The starting design is a 66-residue minibinder that rests mainly on its first and third helices against its target, a CBS domain-containing protein from Bacilli.

Target sequence: MKVRDFMIMRVFTIKPSNTVRDLLTVLNSNRIGGVPVVDDQGNLVGMVSDGDILRYLAPKRLGIAGLVYVGEDGEIEDVLEAKLDTEVKEIMTKRNILTVSPDDDFETTIRLLSKHHYKKLPVINGAGRVIGVLSRGDLINNISKKVIS

Starting binder sequence: SRPAYGLTLAELVAAIEEEVARLERFERAAEQDPDFDPDTYRQQNPASDPDDPRWQAIARALLSLR

In silico complex, binder last:
């Protein structure tokens, strides 16, 4: 069995020049946890998730001072609005992006998903373009009826 | 008062920090257990579900900012 037999071909993506606000809209509207970041050619340039948004927007806990936004001037709402206007490329994972090929062995790939705890892995063709995603949830549902020794 | 799924600014900031703490607990559990199963973890810890209505409330409050 190959990755191409199980991958999802409707792929939501974002561009590195899109804003964090754009990303939040895409994730929330489609009820998904993350997307590949692609250039104008469809080439993978990053990965970004709801966790990346939350970490970027989160205040720091500074002991008895409580929750604060370090290094920011102005009201908290203005700080959050400015952060939402930041480009996705500033918060995305750029390095060591785990990807798979449509020709990769399926059983090896499901083990990789479990080991690295990813919700989705981008499927990259020989040209470097994102052609699908492999979702752990969909794979578990589809193969849960099989005996895998 | 705000809608049932709305957040004040203070509640929003605290909810964001709390959600980061939840993500970090999940990631730590995964790192410390070589046999970690995310689906079993979520069943035993339902408040860490990424489809939790709390994430939805955070997202809506953020999108309502100007």

On helix 1, the binder's Ile16 and Val20 lie against the target's Leu54 and Ala58, while its Glu17 and Glu27 form salt bridges with the target's Arg61 and Arg55. Helix 3 sets Trp55, Leu62 and Leu63 against the target's Leu24. All structures and binding effects here come from computation, and none has been measured.

## Trial 1: positions 16, 42 and 62

The binder's Ile16 touches target Leu54, Leu57 and Ala58, its Arg42 sits near the like-charged target Arg136, and its Leu62 meets target Leu24, Leu57 and Leu84. After I16Y, R42D and L62W, does it bind more or less avidly?

Far less avidly, the prediction says. No reliable pose emerges, so contacts cannot explain the loss, though two bulky rings may overcrowd the hydrophobic center.

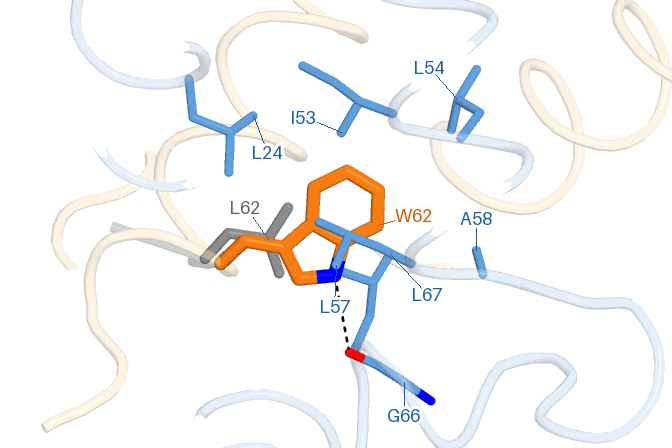
L62W is shown near target Leu24, Leu54 and Leu57, with the old side chain gray, the new one orange and target residues blue. These views use one predicted model apiece and draw its polar contacts as dashes; the text follows the consensus of the predictions, so the two can differ.

## Trial 2: positions 42 and 51

R42M removes the positive charge near target Arg136, and D51S replaces an aspartate that grazes target Arg31. Is the pair beneficial, detrimental or neutral?

Neutral, as modelled, and the starting design remains the running best. Neither new residue holds a steady contact, and relieving the apparent repulsion brings no evident gain.

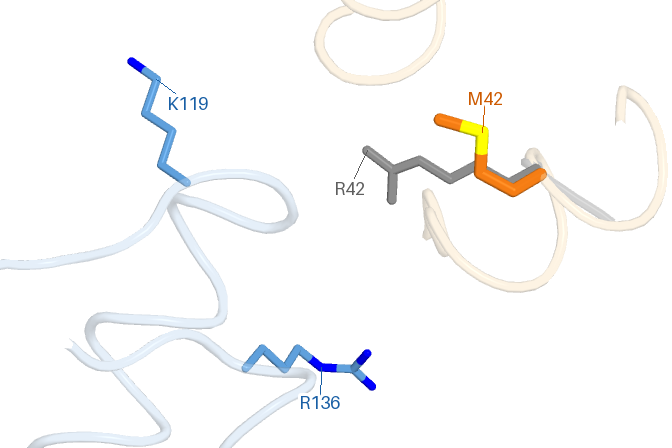
R42M is shown with target Lys119 and Arg136.

## Trial 3: positions 20 and 51

The binder's Val20 lies against target Leu54, Arg55 and Ala58, and its Asp51 brushes target Arg31. Do V20W and D51Q reduce binding?

Yes, they are predicted to reduce it. Both new residues keep the same partners, but binder Ile16 loses target Ala58 and binder Glu17 loses target Leu67. The large indole may prop up helix 1.

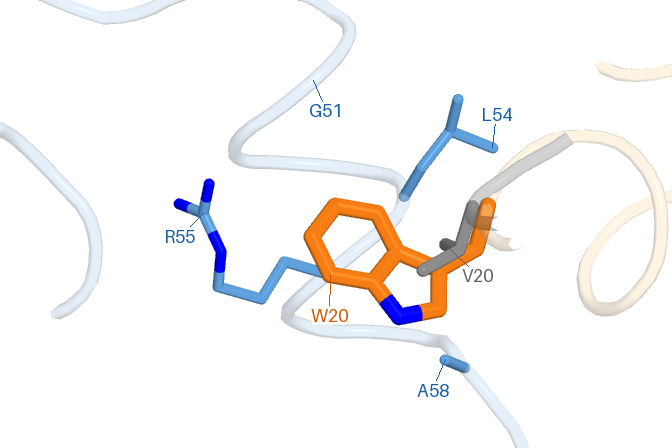
V20W is shown with target Gly51, Leu54, Arg55 and Ala58.

## Trial 4: positions 9 and 22

The binder's Leu9 touches target Ile76 and Glu77, while its Arg22 has no regular partner. Do L9S and R22K reduce affinity?

No, computed affinity seems steady, and the edits are not kept. Ser9 still meets target Ile76 and hydrogen-bonds to target Glu77, while binder Leu12 reaches target Leu80. Position 9 apparently manages without a large hydrophobic side chain.

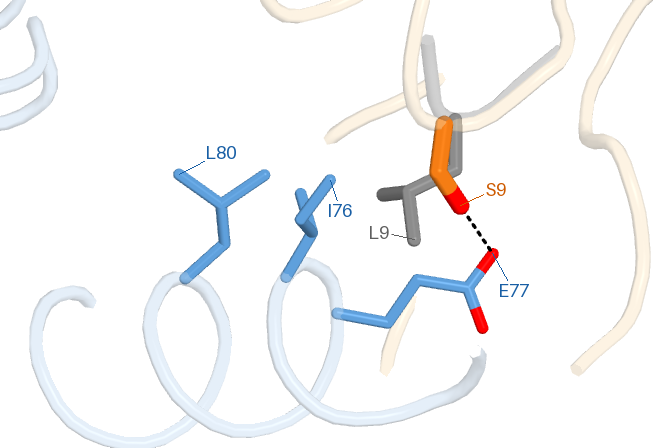
L9S is shown with target Ile76, Glu77 and Leu80.

## Trial 5: positions 13 and 24

The binder's Val13 rests on target Pro59 and Tyr69, and its Glu24 makes no lasting contact. After V13P and E24D, does it bind more or less avidly?

More avidly, by prediction, and this becomes the running best. Pro13 adds target Ile76 to its partners, and Asp24 forms a salt bridge with target Arg55. Binder Leu12 and Ala30 also reach target Leu80 and Tyr118, respectively. Proline usually strains a helix, but its compact ring may suit this patch. Either edit could account for the gain.

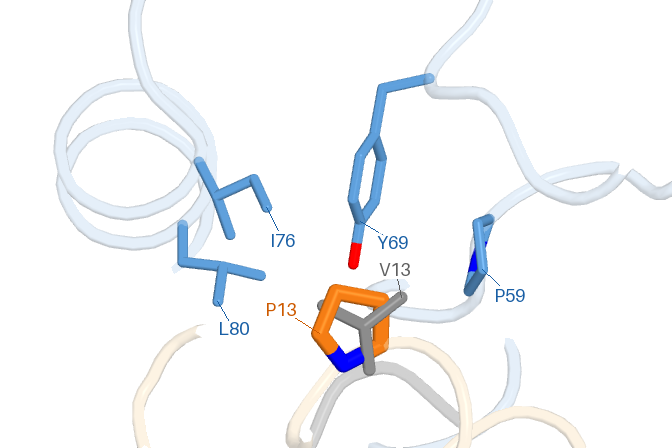
V13P is shown with target Pro59, Tyr69, Ile76 and Leu80.

## Trial 6: positions 27 and 62

The binder's Glu27 pairs with target Arg55, and its Leu62 nestles among target Leu24, Leu57 and Leu84. Do E27R and L62F help, harm or change nothing?

They do considerable harm to predicted binding. Arg27 touches target Tyr118, but the salt bridge is gone. Phe62 adds target Leu80, so lost packing at that position is no explanation. The charge reversal beside an arginine is a plausible cause, as is crowding by the ring.

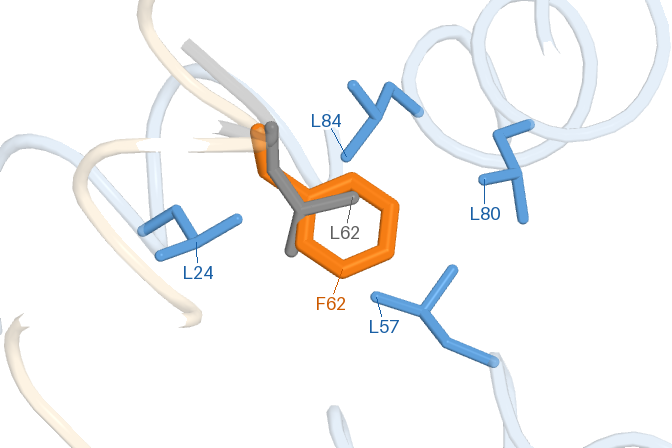
L62F is shown among target Leu24, Leu57, Leu80 and Leu84.

## Trial 7: positions 12, 17 and 36

The binder's Leu12 touches target Leu80, and its Phe36 skims target His117 and Arg136. Its Glu17 lies on target Pro59 and Leu67 and pairs with target Arg61. Do L12F, E17K and F36L reduce binding?

Yes, modelled binding falls sharply. Phe12 keeps its partner, and Leu36 meets target His116 and Tyr118. Lys17 hydrogen-bonds to the backbone of target Pro59 but loses the salt bridge. New polar contacts elsewhere apparently cannot offset that loss and the reduced packing of helix 3.

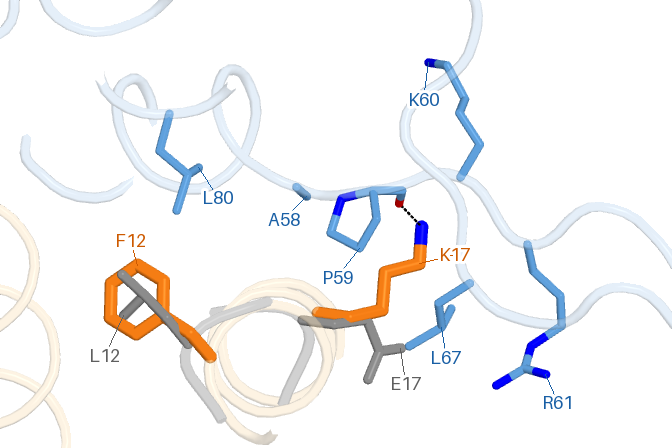
E17K and L12F are shown with target Pro59, Arg61, Leu67 and Leu80.

## Trial 8: positions 13 and 27

The binder's Pro13 contacts target Pro59, Tyr69 and Ile76, and its Glu27 pairs with target Arg55. Do P13L and E27D lower affinity?

Yes, predicted affinity decreases. Asp27 preserves the salt bridge, but Leu13 misses target Ile76, and binder Leu12 and Glu17 lose packing. Leucine may seat this stretch less well than proline, although the shorter acid could contribute.

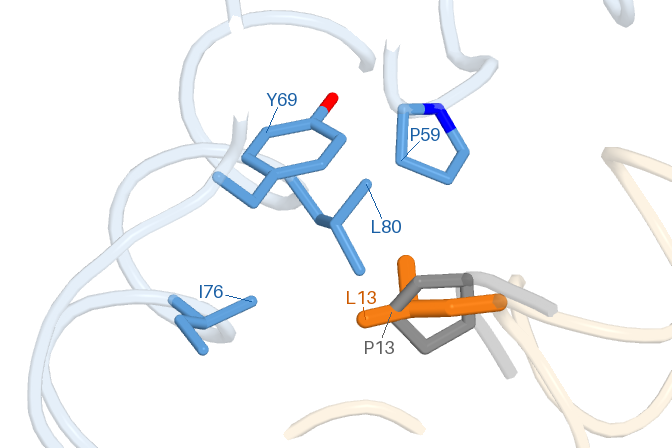
P13L is shown with target Pro59, Tyr69, Ile76 and Leu80.

## Trial 9: positions 9, 64 and 65

The binder's Leu9 touches target Ile76 and Glu77, its Ser64 has no steady partner, and its Leu65 meets target Glu77, Leu80 and Glu81. After L9A, S64Q and L65I, is binding tighter or looser?

Tighter, as computed, and this is the new running best. Ala9 keeps only target Glu77, and Gln64 stays free. Ile65 adds target Leu84, which binder Leu62 gives up, and its backbone hydrogen-bonds to target Arg21. Isoleucine's branching may settle the binder's tail, though no edit is tested alone.

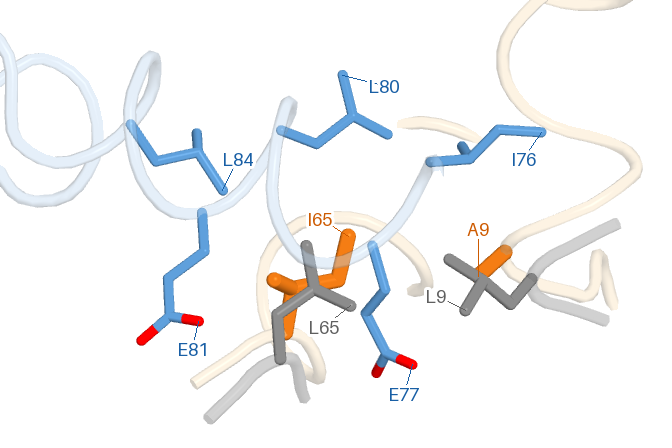
L65I and L9A are shown with target Ile76, Glu77, Leu80, Glu81 and Leu84.

## Trial 10: positions 50 and 65

The binder's Pro50 rests on target Arg31 and Ile32, and its Ile65 contacts target Arg21, Glu77, Leu80, Glu81 and Leu84. Are P50M and I65W beneficial, detrimental or neutral?

Detrimental, in the prediction. Met50 spreads over target Leu27, Asn28, Ile32 and Asp50, but Trp65 retains only target Glu77 and Leu80. The indole may be too broad here, and losing proline may loosen the loop.

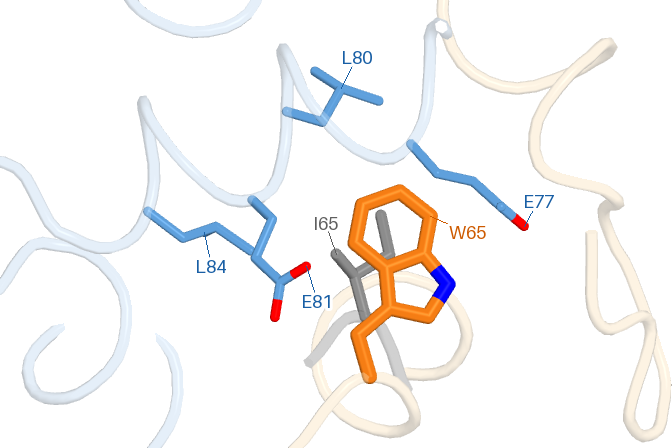
I65W is shown with target Glu77, Leu80, Glu81 and Leu84.

## Trial 11: positions 26, 56 and 59

The binder's Phe26 lies against target Tyr118, its Gln56 grazes target Arg31, and its Ala59 touches target Asn28. Do F26M, Q56N and A59P weaken binding?

Yes, they are expected to weaken it. Met26 loses the tyrosine, Asn56 only brushes target Asn28, and Pro59 adds target Leu24. Binder Ile65 also loses its hydrogen bond. The missing aromatic contact or a proline distorting helix 3 could be responsible.

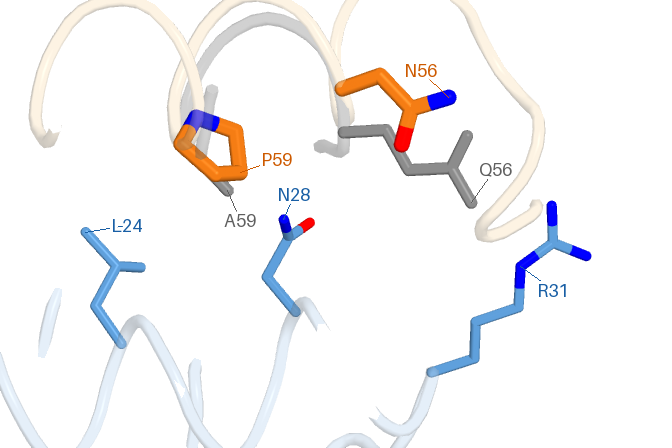
A59P and Q56N are shown with target Leu24, Asn28 and Arg31.

## Trial 12: positions 14, 24 and 27

The binder's Ala14 just reaches target Leu67. Its Asp24 and Glu27 both pair with target Arg55, and the glutamate also touches target Tyr118. Do A14F, D24Y and E27Y reduce affinity?

Yes, modelled affinity drops. Phe14 settles on target Leu67 and Tyr27 on target Tyr118, while Tyr24 finds no partner. Aromatic packing seems a poor trade for the salt bridges.

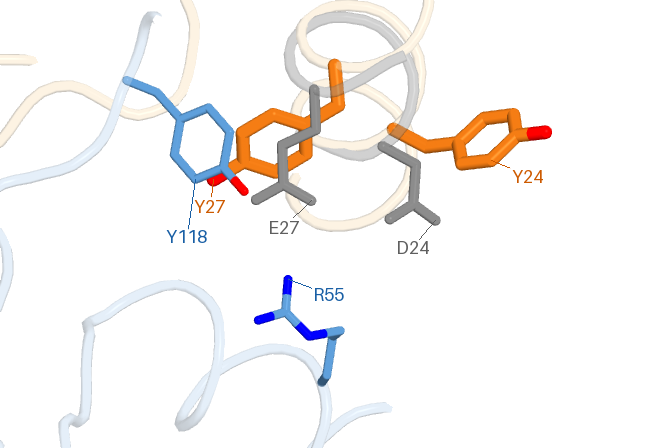
E27Y and D24Y are shown with target Arg55 and Tyr118.

## Trial 13: positions 63 and 65

The binder's Leu63 touches target Leu24 and Thr25, while its Ile65 bonds to target Arg21 and lies on target Glu77, Leu80, Glu81 and Leu84. After L63M and I65L, does it bind more or less avidly?

Less avidly, the calculation suggests. Met63 adds target Asn28, but the restored Leu65 loses target Leu84 and the hydrogen bond. This supports a preference for isoleucine, though methionine may share the blame.

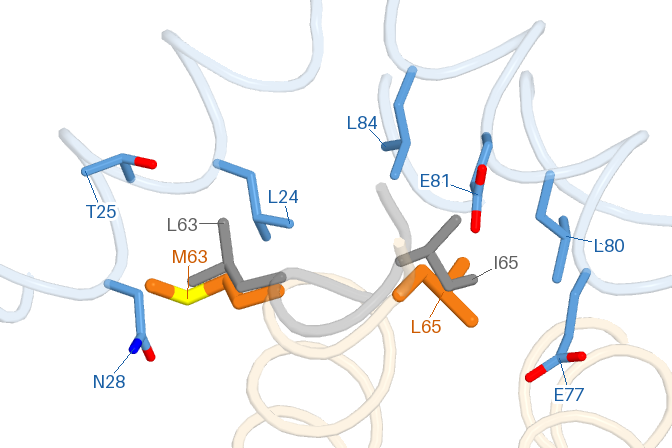
I65L and L63M are shown with target Leu24, Thr25, Asn28, Leu80 and Leu84.

## Trial 14: positions 50, 63 and 65

The binder's Pro50 meets target Arg31 and Ile32, its Leu63 target Leu24 and Thr25, and its Ile65 the patch around target Leu80. Are P50I, L63D and I65R helpful, harmful or neutral?

Very harmful to computed binding. Ile50 disengages, Asp63 hardly reaches its partners, and Arg65 keeps only the backbone bond to target Arg21. Charged side chains probably suit these leucine-lined surfaces poorly.

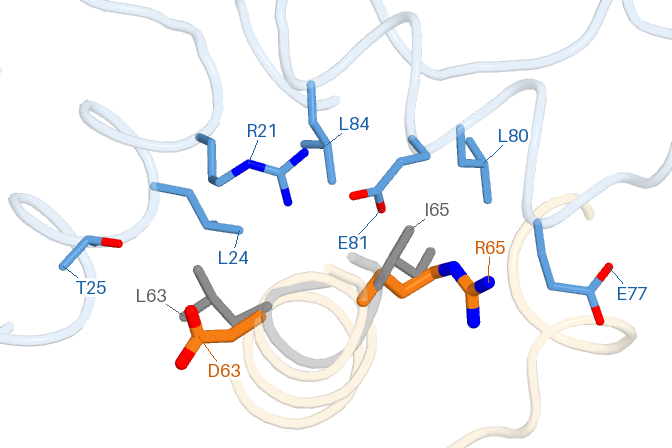
I65R and L63D are shown with target Arg21, Leu24, Thr25, Leu80 and Leu84.

## Trial 15: positions 27, 36 and 63

The binder's Glu27 engages target Arg55 and Tyr118, its Phe36 touches and backbone-bonds to target His117, and its Leu63 meets target Leu24 and Thr25. Do E27H, F36W and L63I reduce binding?

Yes, predicted binding declines. The pose shifts, His27 and Trp36 lose their partners, and Ile63 trades target Thr25 for Asn28. New hydrogen bonds to target Thr93 and Leu98 apparently fail to compensate.

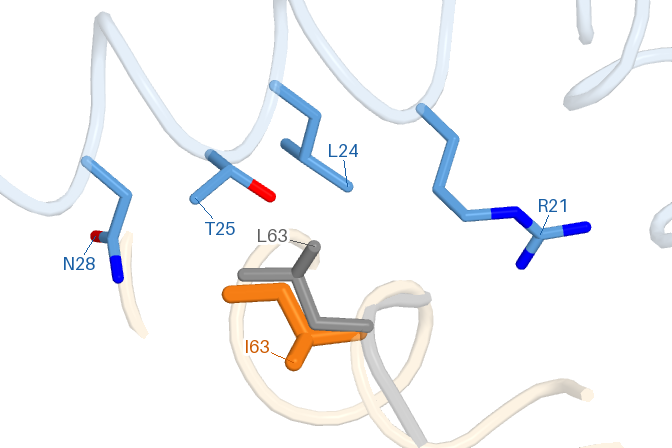
L63I is shown with target Arg21, Leu24, Thr25 and Asn28.

## Trial 16: positions 27, 55 and 63

The binder's Trp55 covers target Leu24, Asp50 and Leu54, its Glu27 engages target Arg55 and Tyr118, and its Leu63 touches target Leu24 and Thr25. Do E27F, W55H and L63Y lower affinity?

Yes, computed affinity falls steeply. Phe27 merely skims target His117, His55 has no steady contact, and Tyr63 keeps only target Thr25. Binder Asp24 loses its salt bridge too. Giving up charge pairing and hydrophobic cover together likely explains the size of the drop.

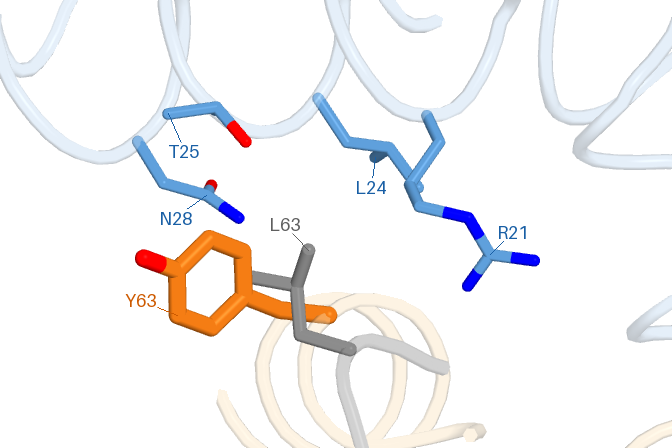
L63Y is shown with target Arg21, Leu24, Thr25 and Asn28.

## Trial 17: positions 17, 50 and 58

The binder's Glu17 contacts target Pro59, Arg61 and Leu67, its Pro50 target Arg31 and Ile32, and its Ile58 target Leu54. After E17R, P50I and I58R, is binding stronger or weaker?

Much weaker, by prediction. With no dependable pose, there are no contacts to read, but one new arginine would face target Arg61 and the other a hydrophobic surface.

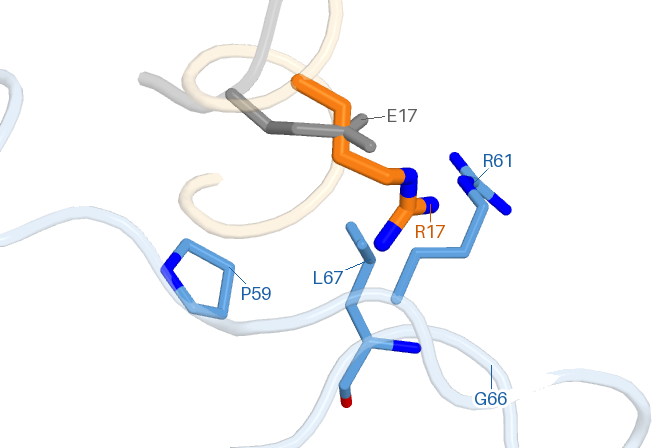
E17R is shown near target Pro59, Arg61 and Leu67, with the variant laid onto the earlier design's pose.

## What the target wants

The overall best is the design from trial 9, carrying L9A, V13P, E24D, S64Q and L65I. It has a confidently modelled interface and is predicted to bind better than the starting design.

Final binder sequence: SRPAYGLTAAELPAAIEEEVARLDRFERAAEQDPDFDPDTYRQQNPASDPDDPRWQAIARALLQIR

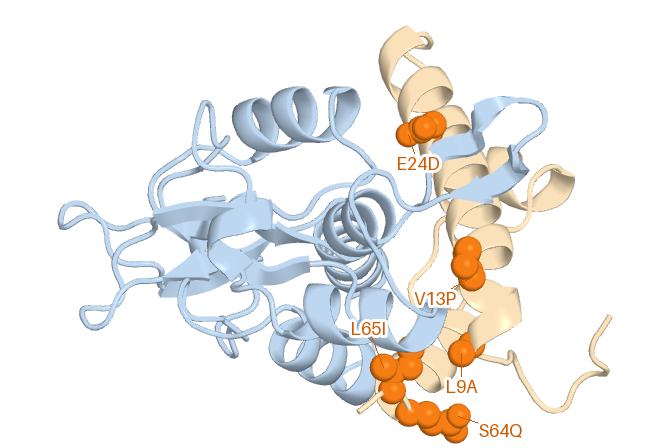
The final complex is shown with the target pale blue, the binder pale orange and side chains that differ from the start as orange spheres.

Because edits always came in groups, each position's preference is an inference. The predictions favor a hydrophobic center, with binder Ile16, Val20, Trp55, Ile58, Leu62 and Leu63 covering the target surface around Leu24, Leu54 and Leu57. They favor acids at binder position 17, facing target Arg61, and at 24 and 27, facing target Arg55. At the edges, they favor binder Pro13 near target Tyr69 and Ile76, binder Ile65 near target Leu80 and Leu84, and binder Phe26, Phe36 and Pro50 left in place. Binder position 9 can be small.

They disfavor large rings at binder positions 16, 20, 62 and 65, positive charge at 17 and 27, and charged replacements at 58, 63 and 65. A new contact seldom appears to pay when it costs a salt bridge or a snug fit.